Designing a minibinder for a bAvd-like protein

How does a small protein bind a surface that mixes oily side chains with charged ones? The helical site on this target, a bAvd-like domain-containing protein from Chloroflexota, sets aromatic rings and leucines among arginines and glutamines. Covering the oily groups is generally favorable, but polar groups that lose their water need new partners.

Target sequence: MNESPVFTRTYDLLLWLIPQVQGFPRAYRFSLSERIQNIALDFQDQLIAAGKSRASQRQTHLRQADVRLEQLRLWMRFARDQKLISVPQYEHFARMVTETGNCLGGWIKDEMGSK

Starting minibinder, 94 residues: QDLSEEEQNRLFNLLFDIITDILELLAEGDKSPSEVKNEILKKYDKKMDKKDKNFMLEFIIEHFLKKSESSSSSSSSTKEVIKIAVEVLKDDSS

Structure prediction before any mutation:
Amino acid sequence: MNESPVFTRTYDLLLWLIPQVQGFPRAYRFSLSERIQNIALDFQDQLIAAGKSRASQRQTHLRQADVRLEQLRLWMRFARDQKLISVPQYEHFARMVTETGNCLGGWIKDEMGSK
Amino acid sequence: QDLSEEEQNRLFNLLFDIITDILELLAEGDKSPSEVKNEILKKYDKKMDKKDKNFMLEFIIEHFLKKSESSSSSSSSTKEVIKIAVEVLKDDSS
């Protein structure tokens, strides 16, 4: 089950992302940084739950994972706009999220039964 | 405006929570945007006064709306979330 690319890409994303947001100034530590970390960990948790679920419960977990990924996009864009991360760092994030999102989208499509 | 960092963080976290809840309600897929707006107002209306709403609305305009003009179809869900958030923040509750 779990040599699936989505799990590997998610681990690599978390490994990169968490140290970046932990480095935010103190003013953001208990607001934006904590929120981004929780969203990223919840994203992985939803994927794990999807892997352990079937049918409609699996689809629910996959949709919730998709929500977490969209939340990450939104708040990392905000972090770039506040200069908490550089434009190149955001571009690296965006590439990782696009790759992870492609894997997630393929899984969601497979669960809908379409080919 | 001359808000302390603590006050700005409180309002930012409140906006953060509102946007998160809108995303989750839309992901459930069984509510119209108007129904989502009403649920958000029910939950958050007593937590923010008009000054709070104005601060958060100015933030959205500056940081989210001015960037939407160049976006492609990949961010359409973000656009809907921001649209509902604007409608919540513009609502004059009594």
């Amino acid at each position: 089950m779990n040599e699936s690319p989505v799990f590997t890409r998610t681990y690599d994303l978390l490994l990169w992302l968490i140290p970046q947001v932990q480095g935010f100034p103190r003013a953001y530590r208990f607001s934006l940084s904590e929120r981004i970390q929780n969203i990223a960990l919840d994203f992985q948790d939803q994927l794990i739950a999807a892997g352990k679920s079937r049918a409609s419960q699996r689809q629910t977990h996959l949709r919730q994972a998709d929500v977490r990924l969209e939340q990450l996009r939104l708040w990392m864009r905000f972090a770039r706009d506040q200069k908490l991360i550089s434009v190149p760092q955001y571009e690296h994030f965006a590439r990782m999220v696009t790759e992870t999102g492609n894997c997630l989208g393929g899984w969601i499509k497979d669960e809908m039964g379409s080919k | 405006q001359d808000l302390s960092e603590e006050e700005q963080n409180r309002l930012f976290n409140l906006l953060f929570d509102i946007i998160t809840d809108i995303l989750e309600l839309l992901a459930e897929g069984d509510k119209s945007p108007s129904e989502v707006k009403n649920e958000i107002l029910k939950k958050y209306d007593k937590k923010m006064d008009k000054k709070d709403k104005n601060f958060m609305l100015e933030f959205i305009i500056e940081h989210f709306l001015k960037k939407s003009e160049s976006s492609s179809s990949s961010s359409s869900s973000t656009k809907e979330v921001i649209k509902i958030a604007v409608e919540v923040l513009k609502d004059d509750s009594s």

All structures here are predictions, and each change in binding is a computational model's assessment of them, not a measurement. Every variant is made from, and compared with, the baseline, meaning the best design so far. Its substitutions carry forward only if it becomes the new baseline.

Q: What comes of changing Thr20 to Val in the binder's first helix?

A: The variant is a poorer predicted binder. Thr20 hydrogen-bonds to target Arg35. Valine is similar in size but has no hydroxyl, which may explain why the model finds no reliable placement for it.

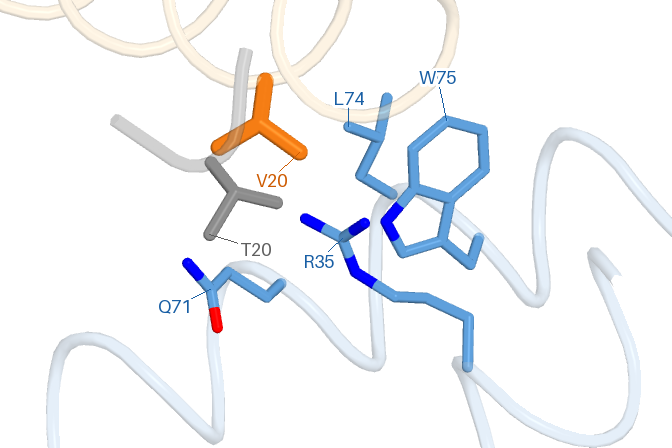
Thr20 to Val, with the old side chain gray, the new one orange, and target Arg35, Gln71, Leu74 and Trp75 blue. Here and below, any dashes link polar atoms that lie close in one sampled model; a bond that most other predictions lack is treated as absent in the text.

Q: What about Phe59 to Ala with Phe64 to Ser, both in helix 3?

A: Together they make a poorer predicted binder, with an uncertain position on the target. Phe59 rests against target Phe78, and Phe64 against target Leu74. Removing both rings probably uncovers hydrophobic surface, though their separate effects are unknown.

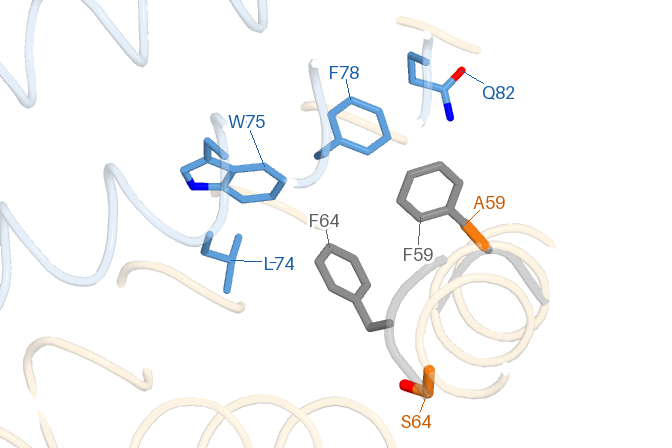
Phe59 to Ala and Phe64 to Ser, overlaid on the baseline pose beside target Leu74, Trp75, Phe78 and Gln82.

Q: How do Phe16 to Glu, Asp17 to Tyr and Phe59 to Leu fare together?

A: The result is a poorer predicted binder that cannot be placed confidently. Phe16 lies against target Leu32, Arg35 and Trp75, Asp17 forms a salt bridge with that arginine, and Phe59 meets target Phe78. Burying a carboxylate, losing the bridge or shrinking residue 59 could each contribute.

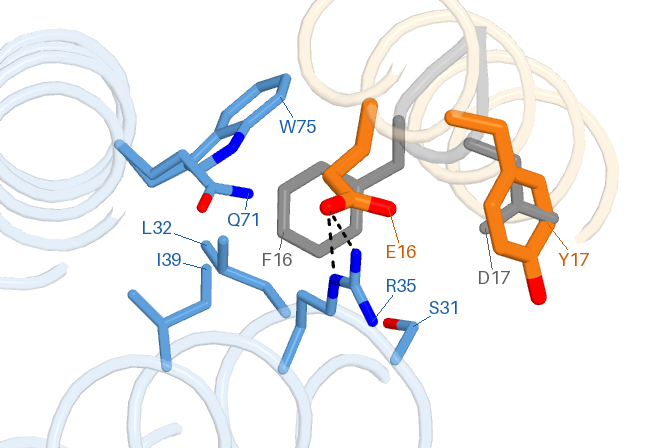
Phe16 to Glu and Asp17 to Tyr, near target Ser31, Leu32, Arg35 and Trp75.

Q: What does Asn9 to Val do in helix 1?

A: Predicted binding is about the same. Asn9 only grazes target Ala27 and Ser31. Valine settles against target Phe30, whose backbone also gains a hydrogen bond from binder Asn13, but these contacts bring no clear advantage and the baseline stands.

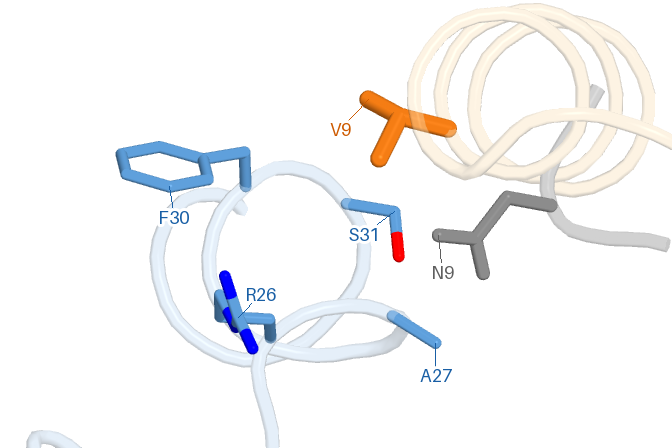
Asn9 to Val, with target Arg26, Ala27, Phe30 and Ser31.

Q: And Ala27 to Gln in helix 1, with His63 to Phe in helix 3?

A: This pair gives a poorer predicted binder with no dependable pose. Binder Ala27 sits at the fringe of target Arg63 and Val67, where glutamine may be too bulky. Binder His63 hydrogen-bonds to target Gln82, which a phenyl ring cannot do.

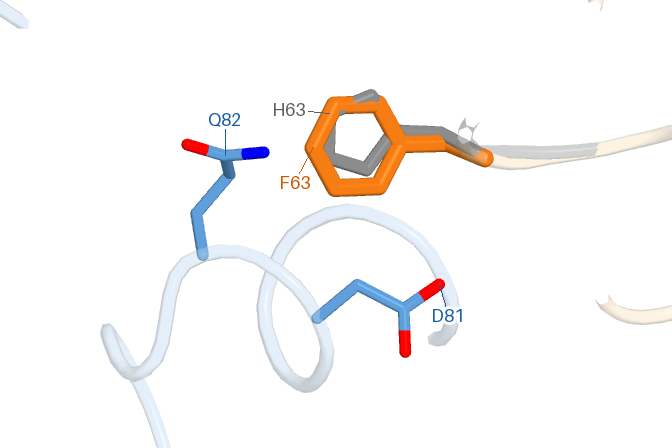
His63 to Phe, overlaid on the baseline pose beside target Asp81 and Gln82.

Q: What follows from Leu23 to Met with Phe64 to Tyr?

A: The variant is a comparable predicted binder and is not kept. Methionine retains the contact with target Gln71, and tyrosine the one with target Leu74, suggesting that similar side chains are tolerated. Binder Asn13 again gains a hydrogen bond to the backbone of target Phe30.

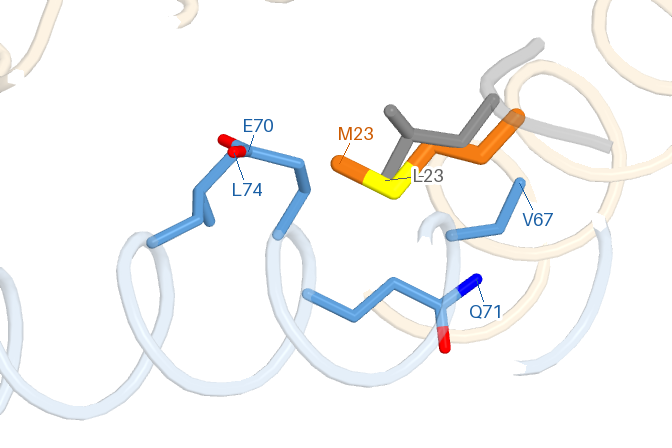
Leu23 to Met, with target Val67, Glu70, Gln71 and Leu74.

Q: What about Glu24 to Thr in helix 1, with the loop substitutions Ser75 to Glu and Ser94 to Gln?

A: This is a better predicted binder and becomes the baseline. Residue 24 gives up a salt bridge with target Arg68 to lie against target Val67 and hydrogen-bond to Gln71, using both sides of threonine's chemistry. Ser75 scarcely reached target Glu70, whereas Glu75 pairs with target Arg77. Residue 94 has no lasting contact in either form.

Elsewhere, binder Thr20 gains a hydrogen bond to target Trp75, and binder Leu23 and His63 add packing with target Glu70 and Gln82, respectively. Binder Thr78 loses its hydrogen bond to target Glu70. No single substitution can take the credit.

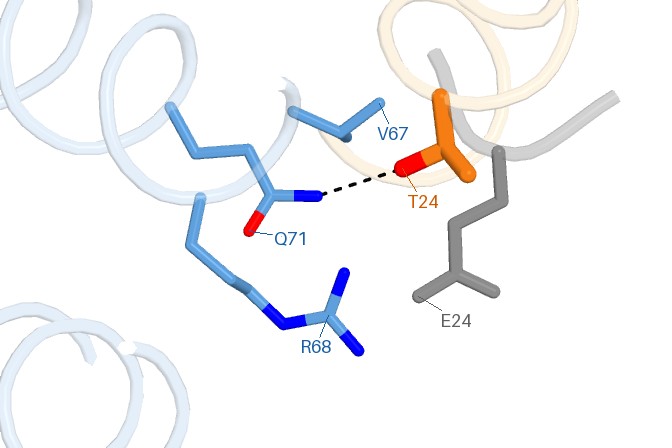
Glu24 to Thr, with target Val67, Arg68 and Gln71.

Q: How does Lys79 to Ile, in helix 4, turn out?

A: It yields a poorer predicted binder whose placement is uncertain. Lys79 has no consistent contact with the target, so the contacts do not explain the loss.

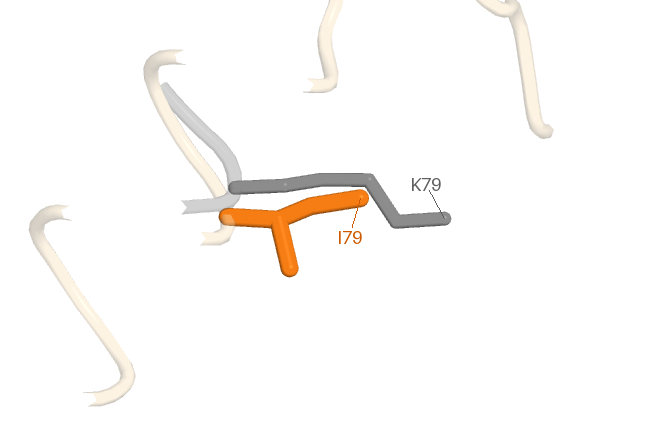
Lys79 to Ile, with no target residue near enough to draw.

Q: What happens with Phe59 to Pro, Phe64 to Leu and Lys67 to Pro?

A: A far poorer predicted binder results, without a reliable pose. In this baseline both phenylalanines meet target Phe78, Phe64 also meets target Trp75, and Lys67 brushes target Asp81. Proline lacks the backbone hydrogen that helices use, so helix 3 may be distorted as well as stripped of these rings.

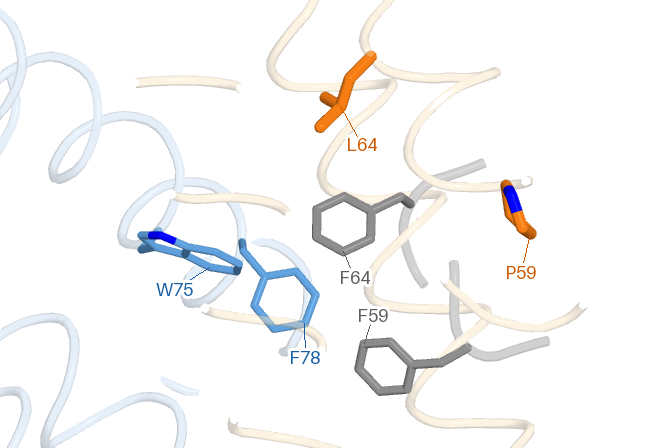
Phe59 to Pro and Phe64 to Leu, overlaid on the baseline pose beside target Trp75 and Phe78.

Q: What is the effect of Thr78 to Ile in helix 4?

A: The variant is a poorer predicted binder. Threonine touches target Leu74 and hydrogen-bonds to target Arg77. Isoleucine touches both but cannot make the bond, and hydrophobic contact appears not to compensate.

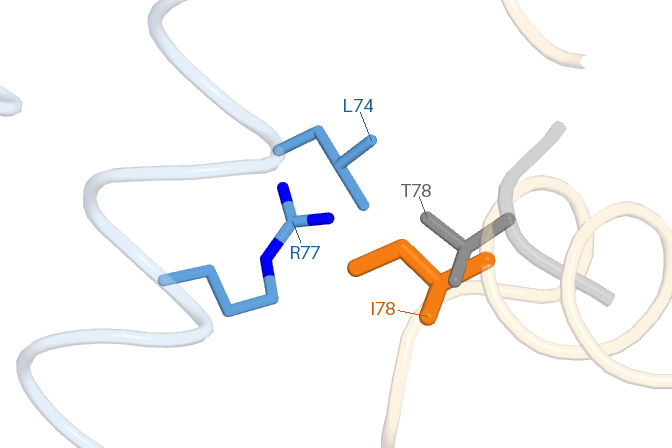
Thr78 to Ile, with target Leu74 and Arg77.

Q: What does Asn9 to Val do on the current baseline?

A: Now it makes a far better predicted binder and is carried forward. Valine sits against target Ala27, which asparagine hardly reached. Binder Phe12 also gains contact with that alanine, binder Asn13 hydrogen-bonds to target Arg35, and binder Phe16 meets target Tyr28. Since the same substitution was neutral earlier, its value seems to depend on the three substitutions adopted in between, perhaps through how helix 1 is seated.

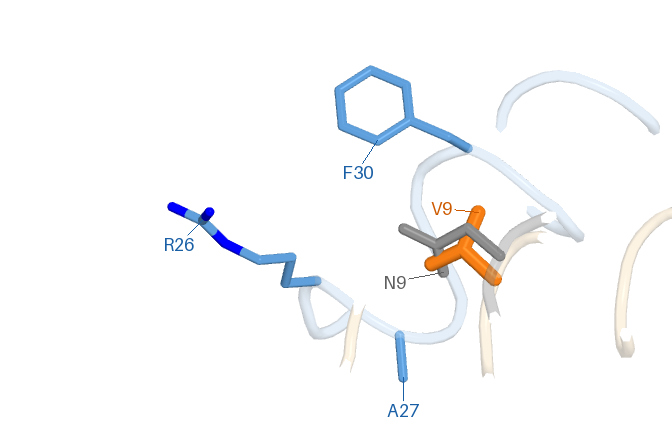
Asn9 to Val, with target Arg26, Ala27 and Phe30.

Q: And Met56 to Lys, in helix 3?

A: It is a far poorer predicted binder, with no settled placement. Met56 makes no persistent target contact, so the interface offers no explanation. A charge here might disturb the binder's own packing.

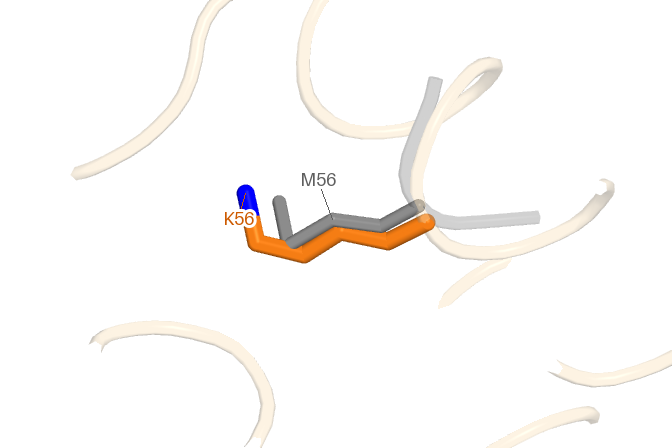
Met56 to Lys, with no target residue close enough to show.

Q: What comes of Glu5 to Arg, early in helix 1?

A: The charge reversal gives a far poorer predicted binder. Glu5 lies against target Arg26, so repulsion between arginines is plausible, although the new pose is too uncertain to confirm it.

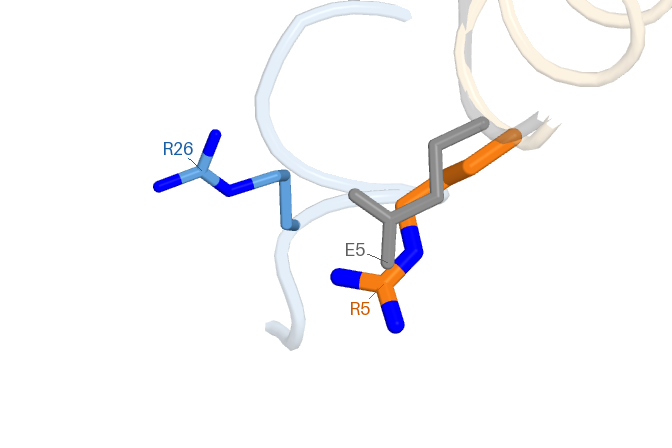
Glu5 to Arg, overlaid on the baseline pose beside target Arg26.

Q: How about Glu5 to Phe with Thr24 to Pro?

A: This too is a far poorer predicted binder that the model cannot place reliably. It removes the negative charge beside target Arg26 and the threonine that engages target Val67 and Gln71. Proline may also kink helix 1, and these effects cannot be separated.

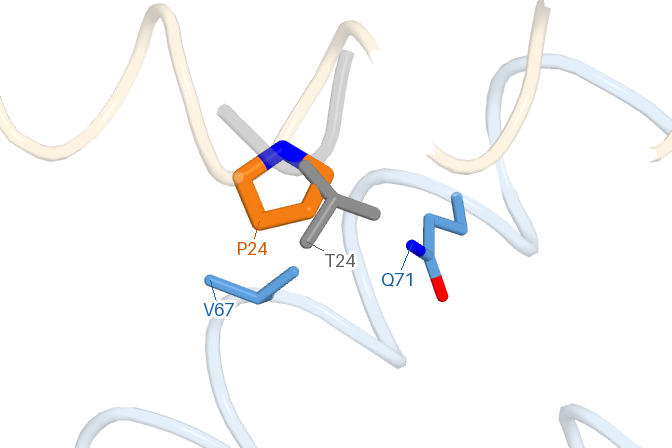
Thr24 to Pro, with target Val67 and Gln71.

Q: What does Phe12 to Met do in helix 1?

A: Predicted binding is essentially unchanged, so Phe12 stays. The ring contacts target Ala27 and Tyr28, while methionine contacts target Tyr28 and Ser31. Binder His63 gains contact with target Phe78 as binder Phe16 loses target Tyr28. A flexible hydrophobic chain seems an adequate stand-in here.

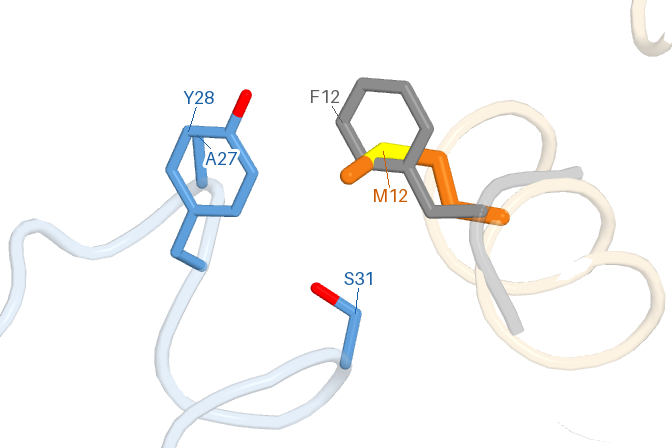
Phe12 to Met, with target Ala27, Tyr28 and Ser31.

Q: And Phe16 to Arg, one turn along?

A: The variant is a far poorer predicted binder and lacks a trustworthy pose. Phe16 nestles among target Tyr28, Ser31, Arg35, Trp75 and Phe78. This largely aromatic pocket probably disfavors charge, which also fits the earlier variant containing Glu16.

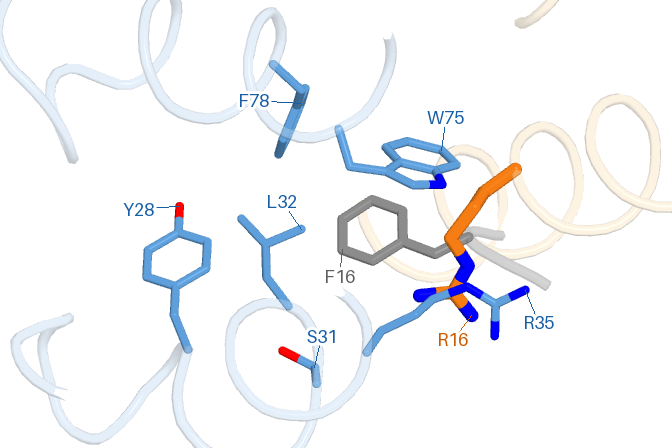
Phe16 to Arg, with target Tyr28, Ser31, Leu32, Arg35, Trp75 and Phe78.

Q: How does His63 to Glu fare?

A: It produces a far poorer predicted binder. Glutamate keeps the hydrogen bond to target Gln82 and shifts its packing from that residue to target Phe78. These contacts hardly explain so large a loss, though holding a carboxylate against an oily ring may be costly.

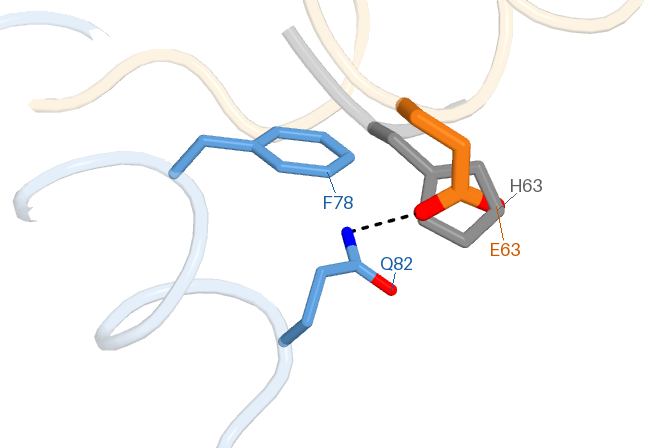
His63 to Glu, with target Phe78 and Gln82.

Q: What about Ile19 to Thr in helix 1, with Phe64 to Leu?

A: The combination is a far poorer predicted binder of uncertain placement. Ile19 contacts target Trp75, and Phe64 contacts target Phe78. Smaller replacements, one of them polar, probably cover these rings less well, but neither substitution is tested alone.

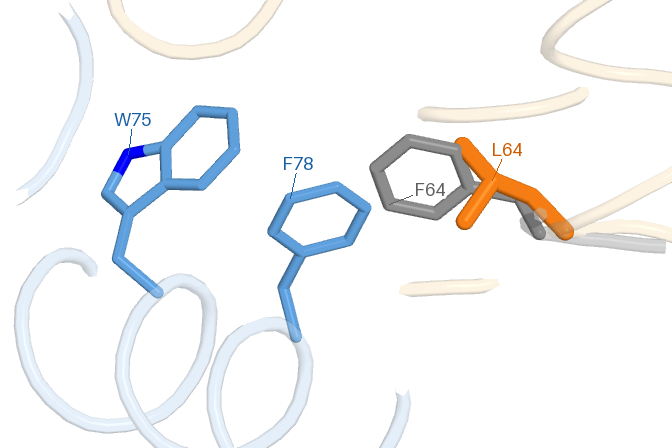
Phe64 to Leu, overlaid on the baseline pose beside target Trp75 and Phe78.

Q: What follows from Asp17 to Ala in helix 1, with Ser74 to Arg in a loop?

A: This is a better predicted binder, and both substitutions are kept. Residue 17 loses its salt bridge and now only skims target Arg35. Residue 74 loses a hydrogen bond to target Arg77 and brings a positive charge near target Arg80. Binder Asn13 and Phe16 also lose their contacts with target Arg35.

None of that explains a gain. However, binder Val9 now meets target Phe30 and binder Phe64 meets target Trp75, so improved hydrophobic packing may outweigh the losses.

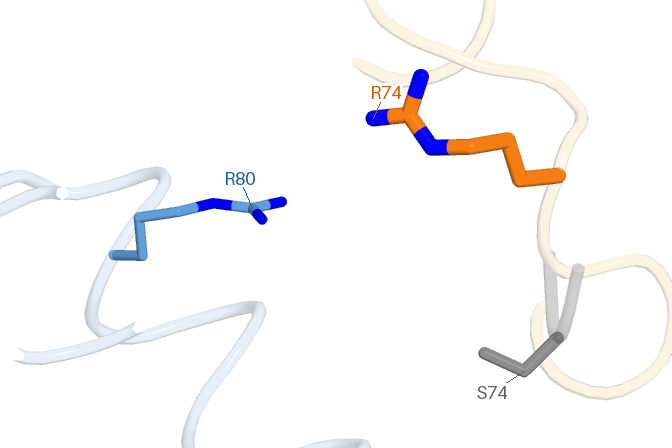
Ser74 to Arg beside target Arg80, with the previous binder overlaid on the new pose.

That variant is the best overall, a far better predicted binder than the starting design, with a confidently modelled interface. It carries Asn9 to Val, Asp17 to Ala, Glu24 to Thr, Ser74 to Arg, Ser75 to Glu and Ser94 to Gln.

Final sequence: QDLSEEEQVRLFNLLFAIITDILTLLAEGDKSPSEVKNEILKKYDKKMDKKDKNFMLEFIIEHFLKKSESSSSRESSTKEVIKIAVEVLKDDSQ

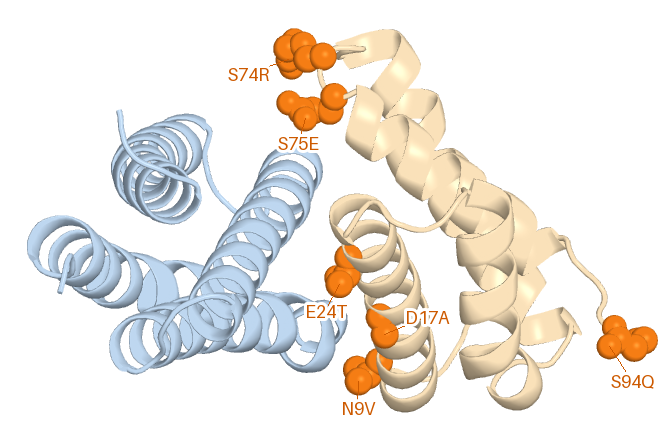
The whole final complex, with the target pale blue, the binder pale orange and side chains that differ from the start as orange spheres.

The predictions favor a hydrophobic center over target Trp75 and Phe78, supplied by binder Phe16, Ile19, Phe59 and Phe64. Binder Val9 and Phe12 extend it toward target Ala27, Tyr28 and Phe30, and binder Leu23 toward target Leu74. Methionine is tolerated at position 12, as is Met23 paired with Tyr64, while the benefit of Val9 depends on the surrounding design.

Around this center, the model favors particular polar partners: binder Glu5 for target Arg26, binder His63 for target Gln82, and binder threonines 20, 24 and 78 for target Trp75, Gln71 and Arg77, respectively. Not every salt bridge needs keeping, since those at positions 17 and 24 disappear in variants with better predicted binding.

The predictions argue against charge at binder position 16, arginine at 5, glutamate at 63 and removing the hydroxyl at 20 or 78. Prolines within helices and smaller side chains in the hydrophobic center also look unfavorable, though they appear only in combinations. Met56 and Lys79 seem worth preserving even without steady contact with the target.